Mutating a nanobody against a bacterial ABM domain-containing protein

Target, a bacterial ABM domain-containing protein: MSNEDLVFYVKLHVKPERVDEWREAVTEIIEKMSREDSFVSCQLHRDAQDPNLFTLYERWREPSVEVFLQRQAKPYREAYEARLPELLQRPREPAVLVPLGEWHRRD

Starting nanobody, numbered sequentially along the chain: QLQLVESGGGLVQAGGSLRLSCTASGSTYEMGWFRQGPGKEREFVAVIELFFKTIYYVDSVKGRFTISRDNAKNTLYLQMNSLKSEDTAVYYCAARGLGLYSQDRYWGKGTRVTVSS

All structures and effects on binding described here were computed, not measured.

1. Y29A/T54H/L100I ranked far lower than the starting design, which remained the baseline. In that design, the nanobody's Y29 hydrogen-bonded to target E66, its T54 hydrogen-bonded to target E81 and rested against P85, and its L100 lay on target Y9, A95 and L97. The variant could not be placed on the target with confidence. Disturbing several separate footholds at once was probably too much, but the loss could not be assigned to any one mutation.

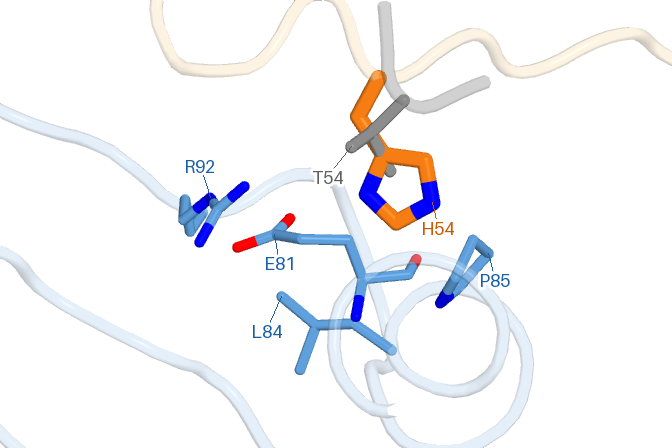
T54H, with the old side chain in gray, the new one in orange and target E81, L84, P85 and R92 in blue. Here and below, any dashes link polar atoms that lie close in one sampled model; the text counts only contacts that most of the models share.

2. L50I/G97V/G99S ranked about level with the baseline and was not kept. Nanobody positions 50 and 97 had no lasting contact with the target before or after, and position 99 only grazed it near A95. Elsewhere, the nanobody's E49 gained a hydrogen bond to the backbone of target R92, while its L98 lost a main-chain hydrogen bond with target V96. These changes may have offset each other.

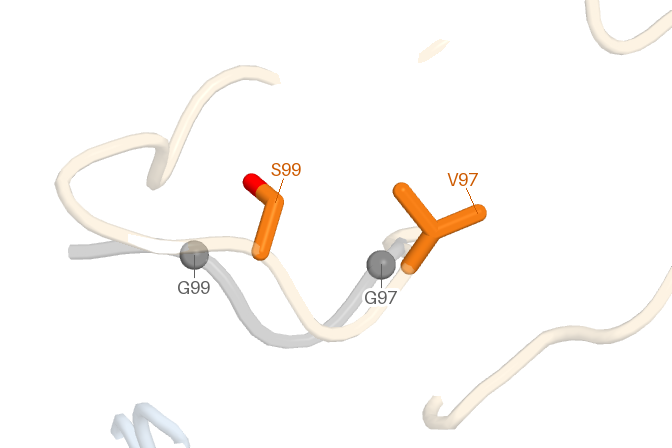
G99S and G97V, with no target residue near enough to be drawn.

3. With T54K, the modelled interaction got much weaker. Threonine had hydrogen-bonded to E81, on a target helix; lysine lay against E81 and P85 and bonded to the E81 backbone instead. A positive charge beside a glutamate looks attractive, but no salt bridge formed. The site seemed to suit a short hydroxyl side chain better than a long, flexible one whose charge is costly to desolvate.

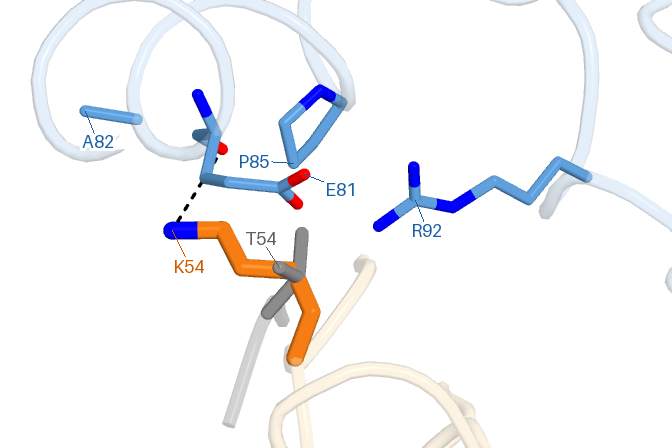
T54K beside target E81, A82, P85 and R92.

4. Y56V/L100W/Q103N outperformed the baseline in silico and replaced it. The nanobody shifted on the target. Its V56 kept the tyrosine's contacts with target P85 and P91 and added R90, whereas W100 retained none of the leucine's packing. Where Q103 had made no steady contact, N103 sat against target A95 and hydrogen-bonded to the backbone of V96, a strand residue that nanobody L98 had now released. The nanobody's Y29 and F51 also reached target L69 and Q70, respectively. The new hold on the strand was a plausible source of the gain, though no mutation was tested alone.

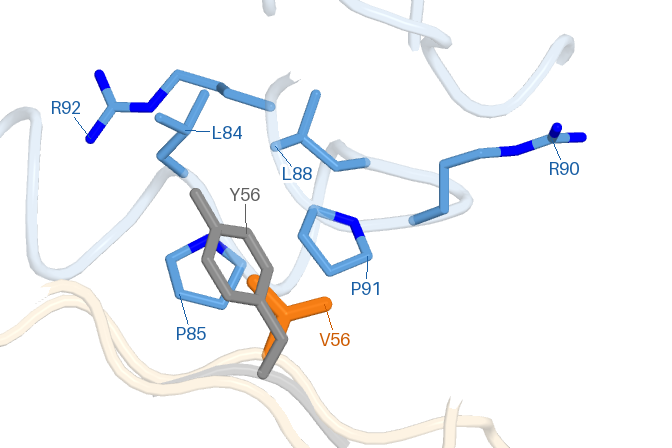
Y56V among target L84, P85, L88, R90, P91 and R92.

5. The modelled interface deteriorated sharply with F51Y/R96Y/D104R. Nanobody Y51 covered target L69 and Q70 as the phenylalanine had, Y96 stayed on target P94 and added a hydrogen bond to its backbone, and position 104 remained out of contact. Nanobody V56 lost its packing against target P91. These modest changes did not readily explain so large a drop or show which mutation caused it.

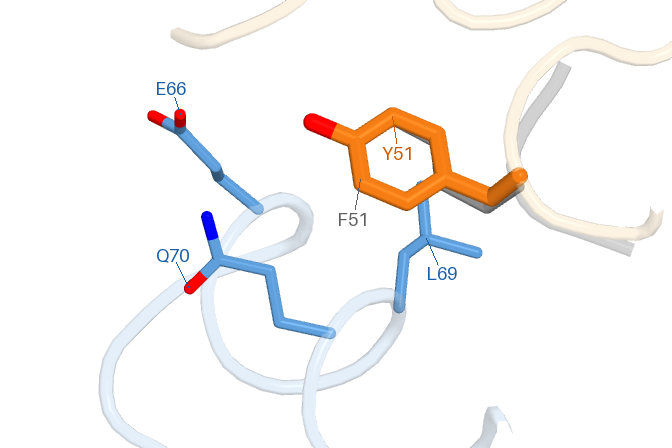
F51Y beside target E66, L69 and Q70.

6. F51W/Y101R/N103R underperformed badly in silico, yielding no reliable pose. In the baseline, F51 lay on target L69 and Q70, N103 bonded to the backbone of target V96, and Y101 had no steady partner. A bulkier indole against the helix, or a long arginine in place of the compact amide at the strand, could have spoiled the fit, but there were no trustworthy new contacts to check this against.

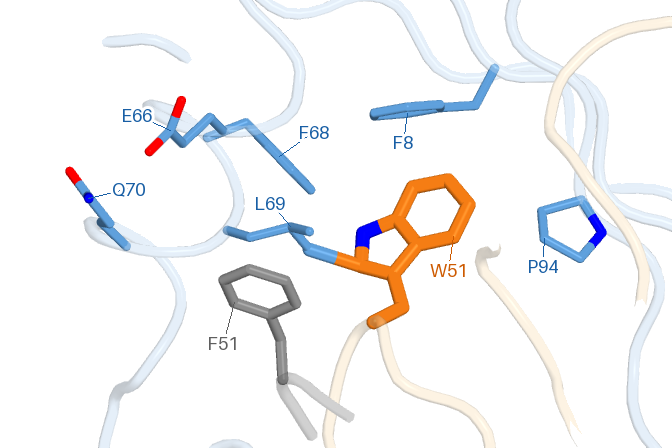
F51W with target F8, E66, F68, L69, Q70 and P94.

7. R96Y/G97V/Y101E ranked lower than the baseline. Tyrosine at nanobody position 96 leaned on target P94 just as arginine had, and positions 97 and 101 made no steady contact in either form. The nanobody's W100 picked up target V96, while its V56 came away from target P91. That loss had also appeared in variant 5, casting suspicion on the shared R96Y without isolating it.

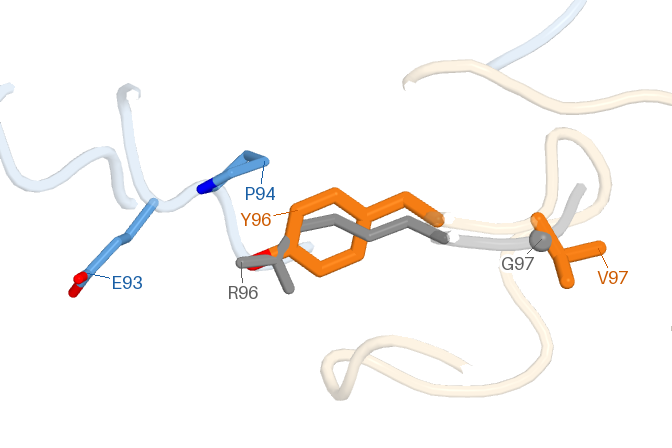
R96Y and G97V with target E93 and P94.

8. F52I/R96S/L98D made the modelled interaction far weaker, and no dependable binding mode emerged. In the baseline, F52 had nestled against target L69, Q72 and E81, R96 against target P94, and L98 against target V65 and E66. The mutations took away packing surface at each site, and an aspartate at 98 would have faced the like charge of target E66. Any of these could have contributed.

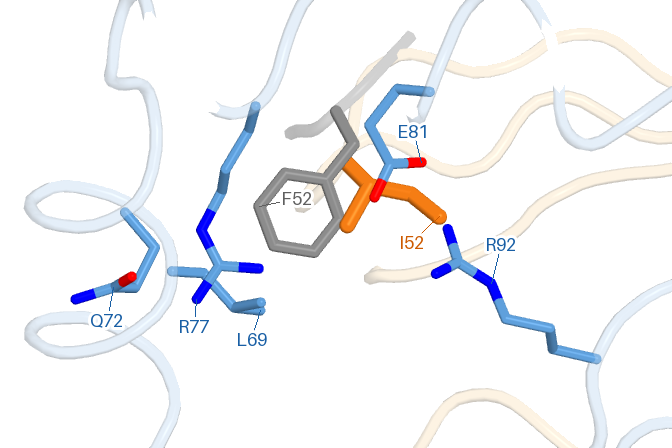
F52I, with the variant overlaid on the baseline's pose, near target L69, Q72, R77, E81 and R92.

9. F51Y on its own improved the modelled interface and was carried forward. The ring still lay across target L69 and Q70, and the neighbouring nanobody residue F52 gained a contact with target A73. The added hydroxyl made no hydrogen bond to the target, so the benefit may have come from a subtly better seating of the aromatic pair. The drop in variant 5 now seemed to stem from R96Y, D104R or the combination.

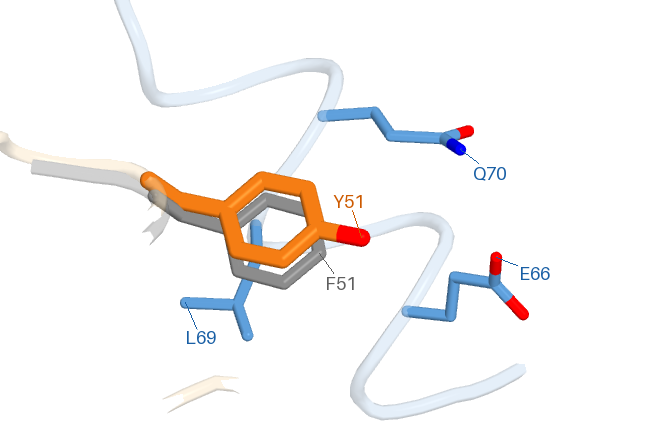
F51Y against target E66, L69 and Q70.

10. W100R left the modelled interaction essentially unchanged, and the baseline kept its tryptophan. Neither side chain had a persistent contact with the target. Exchanging a large aromatic for a charged residue without consequence fitted the view that nanobody position 100 had left the interface when the pose shifted.

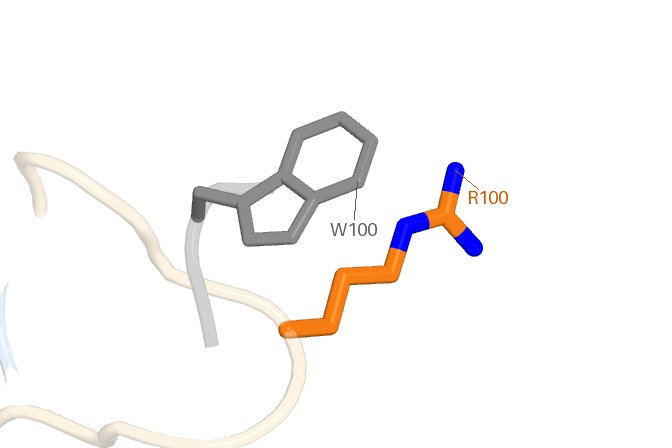
W100R, with the earlier nanobody overlaid on the new pose and no target residue close enough to be drawn.

11. G99S ranked far below the baseline. Neither glycine nor serine engaged the target steadily, yet contacts vanished elsewhere: nanobody F44 left target Q89, nanobody F52 left target A73, and the salt bridge from nanobody D59 to target K15 broke. The effect therefore looked indirect, perhaps a change in how the loop seated the whole domain. It also seemed to depend on context, since variant 2 had carried the same mutation at no net cost.

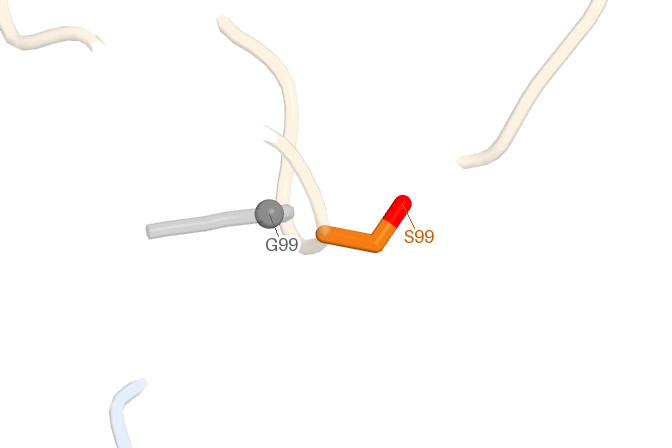
G99S, with no target residue within drawing range.

12. With Y51T/F52Y/N103P, the modelled interface deteriorated severely, and the nanobody could not be positioned reliably. Threonine removed the ring that had covered target L69 and Q70. Tyrosine added a hydroxyl where nanobody F52 was already surrounded by target L69, Q72, A73, R77 and E81. Proline, which cannot donate a hydrogen bond, replaced the asparagine that had bonded to the backbone of target V96. Each was a plausible liability, but their effects could not be separated.

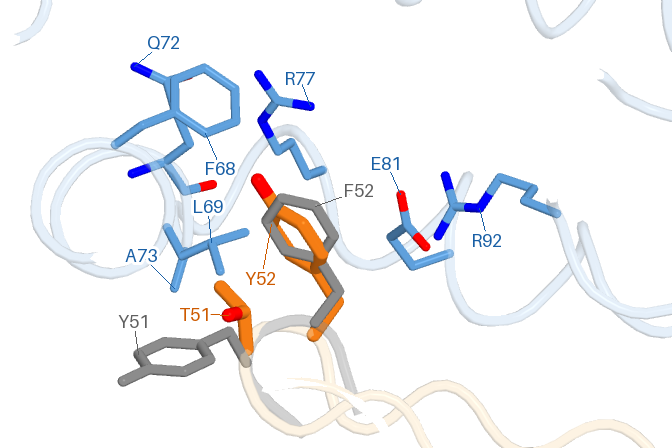
F52Y and Y51T, overlaid on the baseline's pose, with target F68, L69, Q72, A73, R77, E81 and R92.

13. R96Y alone underperformed by a wide margin in silico. Both side chains rested on target P94, and the only contact lost was between nanobody F52 and target A73, which hardly accounted for the size of the drop. Arginine's flexibility, or its charge near target E93, may have suited this spot better than a rigid ring. The result made R96Y a likely contributor to the losses in variants 5 and 7.

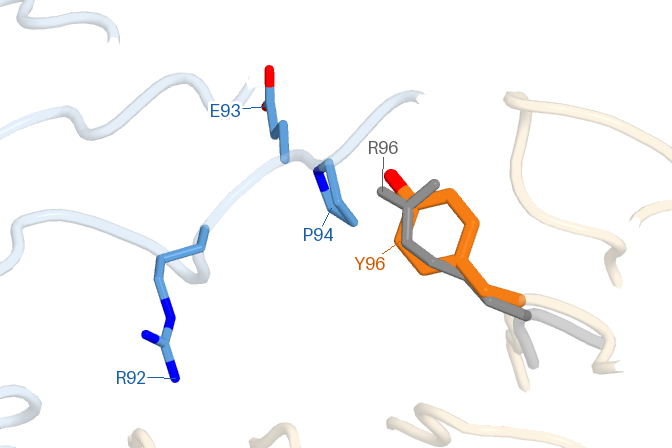
R96Y beside target R92, E93 and P94.

14. The modelled interaction got stronger with V56Y/G99S/W100R, which became the baseline. The restored Y56 lay on target P85 and P91, giving up valine's contact with R90, while S99 and R100 had no steady partners. Next to them, nanobody L98 gained packing against target V65, and nanobody Y101 formed a hydrogen bond to the backbone of target V96. The nanobody's F44 and D59 lost target Q89 and K15, respectively, as they had with G99S alone. A better fit of the loop may have outweighed those losses, but the gain belonged to the combination: singly, G99S had been damaging and W100R neutral.

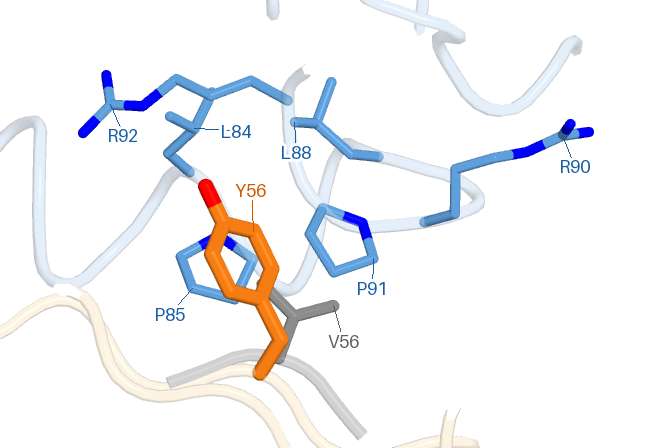
V56Y among target L84, P85, L88, R90, P91 and R92.

15. Y51H ranked on a par with the baseline and was not adopted. The smaller ring held on to target L69 but no longer reached Q70. Nanobody D59 regained its salt bridge with target K15, while nanobody Y101 lost its bond to target V96. With gains and losses apparently balanced, position 51 seemed able to accept another ring that still covered the target leucine.

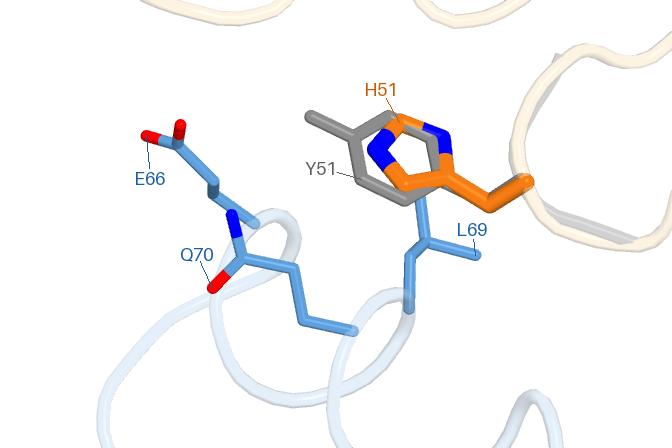
Y51H beside target E66, L69 and Q70.

16. V47N weakened the modelled interaction. The nanobody's valine had packed against P91, in a target loop, whereas asparagine only brushed it, and nanobody F44 lost its contact with the adjacent target R90. A new hydrogen bond from nanobody Y51 to target E66 did not make up the difference. A proline ring offers a nonpolar face, which probably made a polar amide a poor substitute for valine's methyl groups.

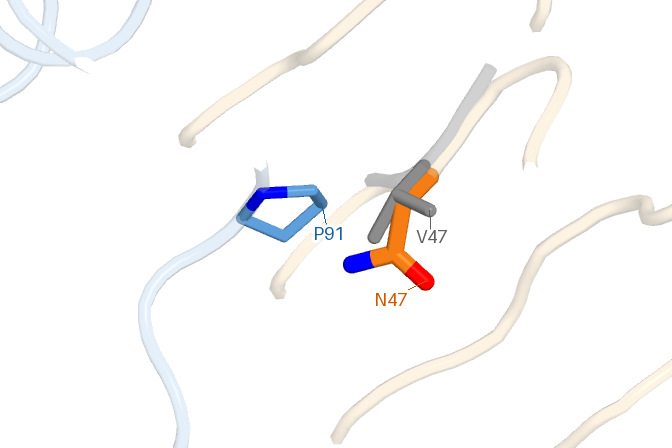
V47N next to target P91.

17. Y51F/T54V/L98G ranked much lower than the baseline. Nanobody F51 kept the contacts with target L69 and Q70, although it undid an earlier gain. Valine at 54, nearly the same shape as threonine, touched target E81 and P85 but had no hydroxyl to bond with the glutamate. Glycine at 98 gave up the packing on target V65 and E66, and nanobody Y101 lost its bond to target V96. The drop probably reflected several of these losses together.

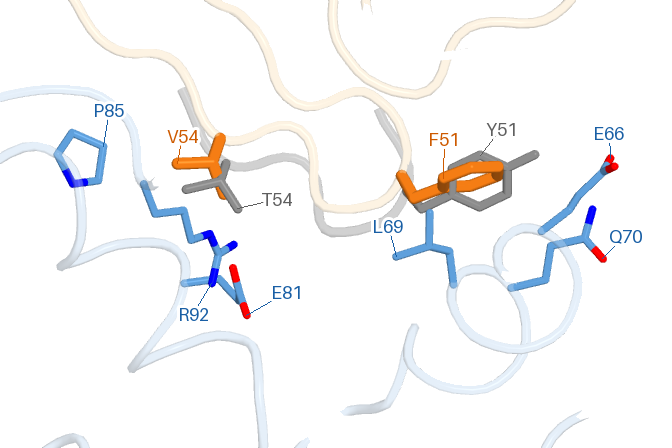
Y51F and T54V with target E66, L69, Q70, E81, P85 and R92.

18. Y56L/R96E/N103L heavily underperformed the baseline in silico. Nanobody L56 still covered target P85 and P91 and added R90, but E96, with its charge reversed, scarcely reached target P94. L103 traded asparagine's hydrogen bond for nonpolar contacts with target V65, P94 and V96. The hydrogen bonds from nanobody T54 and Y101 also disappeared, and F52 slipped off target L69. New packing on target S64, A73 and E78 evidently did not compensate, though no single mutation could be blamed.

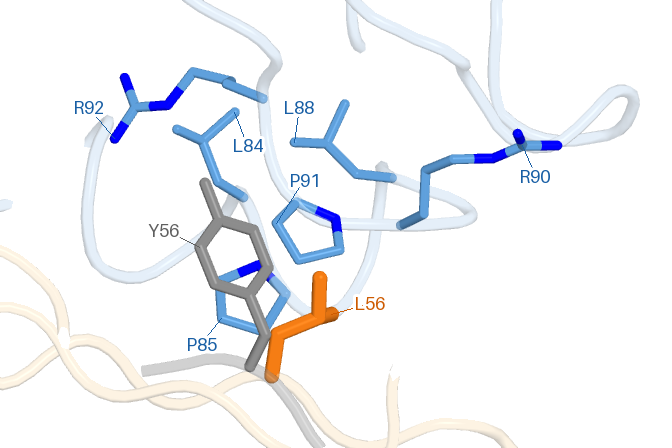
Y56L among target L84, P85, L88, R90, P91 and R92.

19. Y56A caused the modelled interface to deteriorate greatly. Alanine still touched target P85 but fell short of P91. Farther away, nanobody E49 lost its salt bridge with target R92 and nanobody F52 lost target L69, while R100 and Y101 found new contacts with target P63 and V98, respectively. Tyrosine, valine and leucine had all been able to span both prolines, so a lone methyl group was probably too small to hold this patch together.

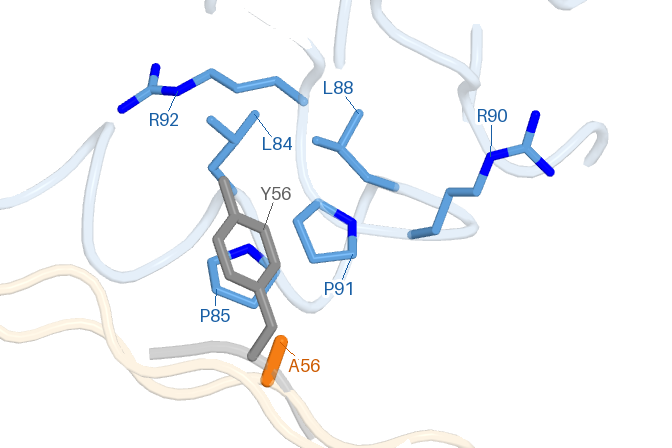
Y56A with target L84, P85, L88, R90, P91 and R92.

The best design was variant 14, which ranked far higher than the starting nanobody and differed from it by F51Y/G99S/L100R/Q103N. Its interface was predicted with confidence.

Final nanobody: QLQLVESGGGLVQAGGSLRLSCTASGSTYEMGWFRQGPGKEREFVAVIELYFKTIYYVDSVKGRFTISRDNAKNTLYLQMNSLKSEDTAVYYCAARGLSRYSNDRYWGKGTRVTVSS

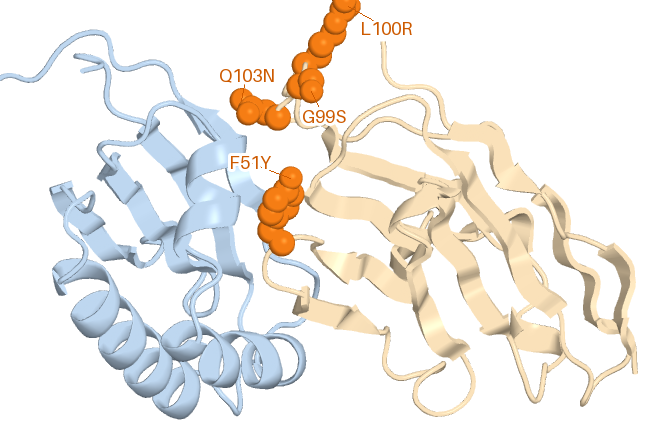
The whole final complex, with the target in pale blue, the nanobody in pale orange and the side chains that differ from the start as orange spheres.

The predictions favored a binder that covered the target's P85 and P91 with nonpolar surface, supplied here by F44, V47 and Y56. Position 47 did better with valine than with a polar amide, and position 56 seemed to need enough bulk to reach both prolines. Against the target's helical surface from L69 to E81, the preferred arrangement was a pair of rings: phenylalanine at 52, which was never varied alone, and tyrosine at 51, where histidine did about as well. Beside them, the short hydroxyl side chain of nanobody T54 bonded to target E81, and nanobody E49 formed a salt bridge with target R92.

Along the target strand from P94 to V96, the models favored arginine at nanobody position 96 against the proline, with Y101 and N103 hydrogen-bonding to the backbone of target V96. Nanobody L98 added packing on nearby target V65 and E66. The evidence for positions 98, 101 and 103 came only from contacts and combined mutations. Position 100 accepted either tryptophan or arginine, whereas serine at 99 was tolerated only alongside other changes. The substitutions the predictions most clearly disfavored were asparagine at 47, lysine at 54, alanine at 56 and tyrosine at 96.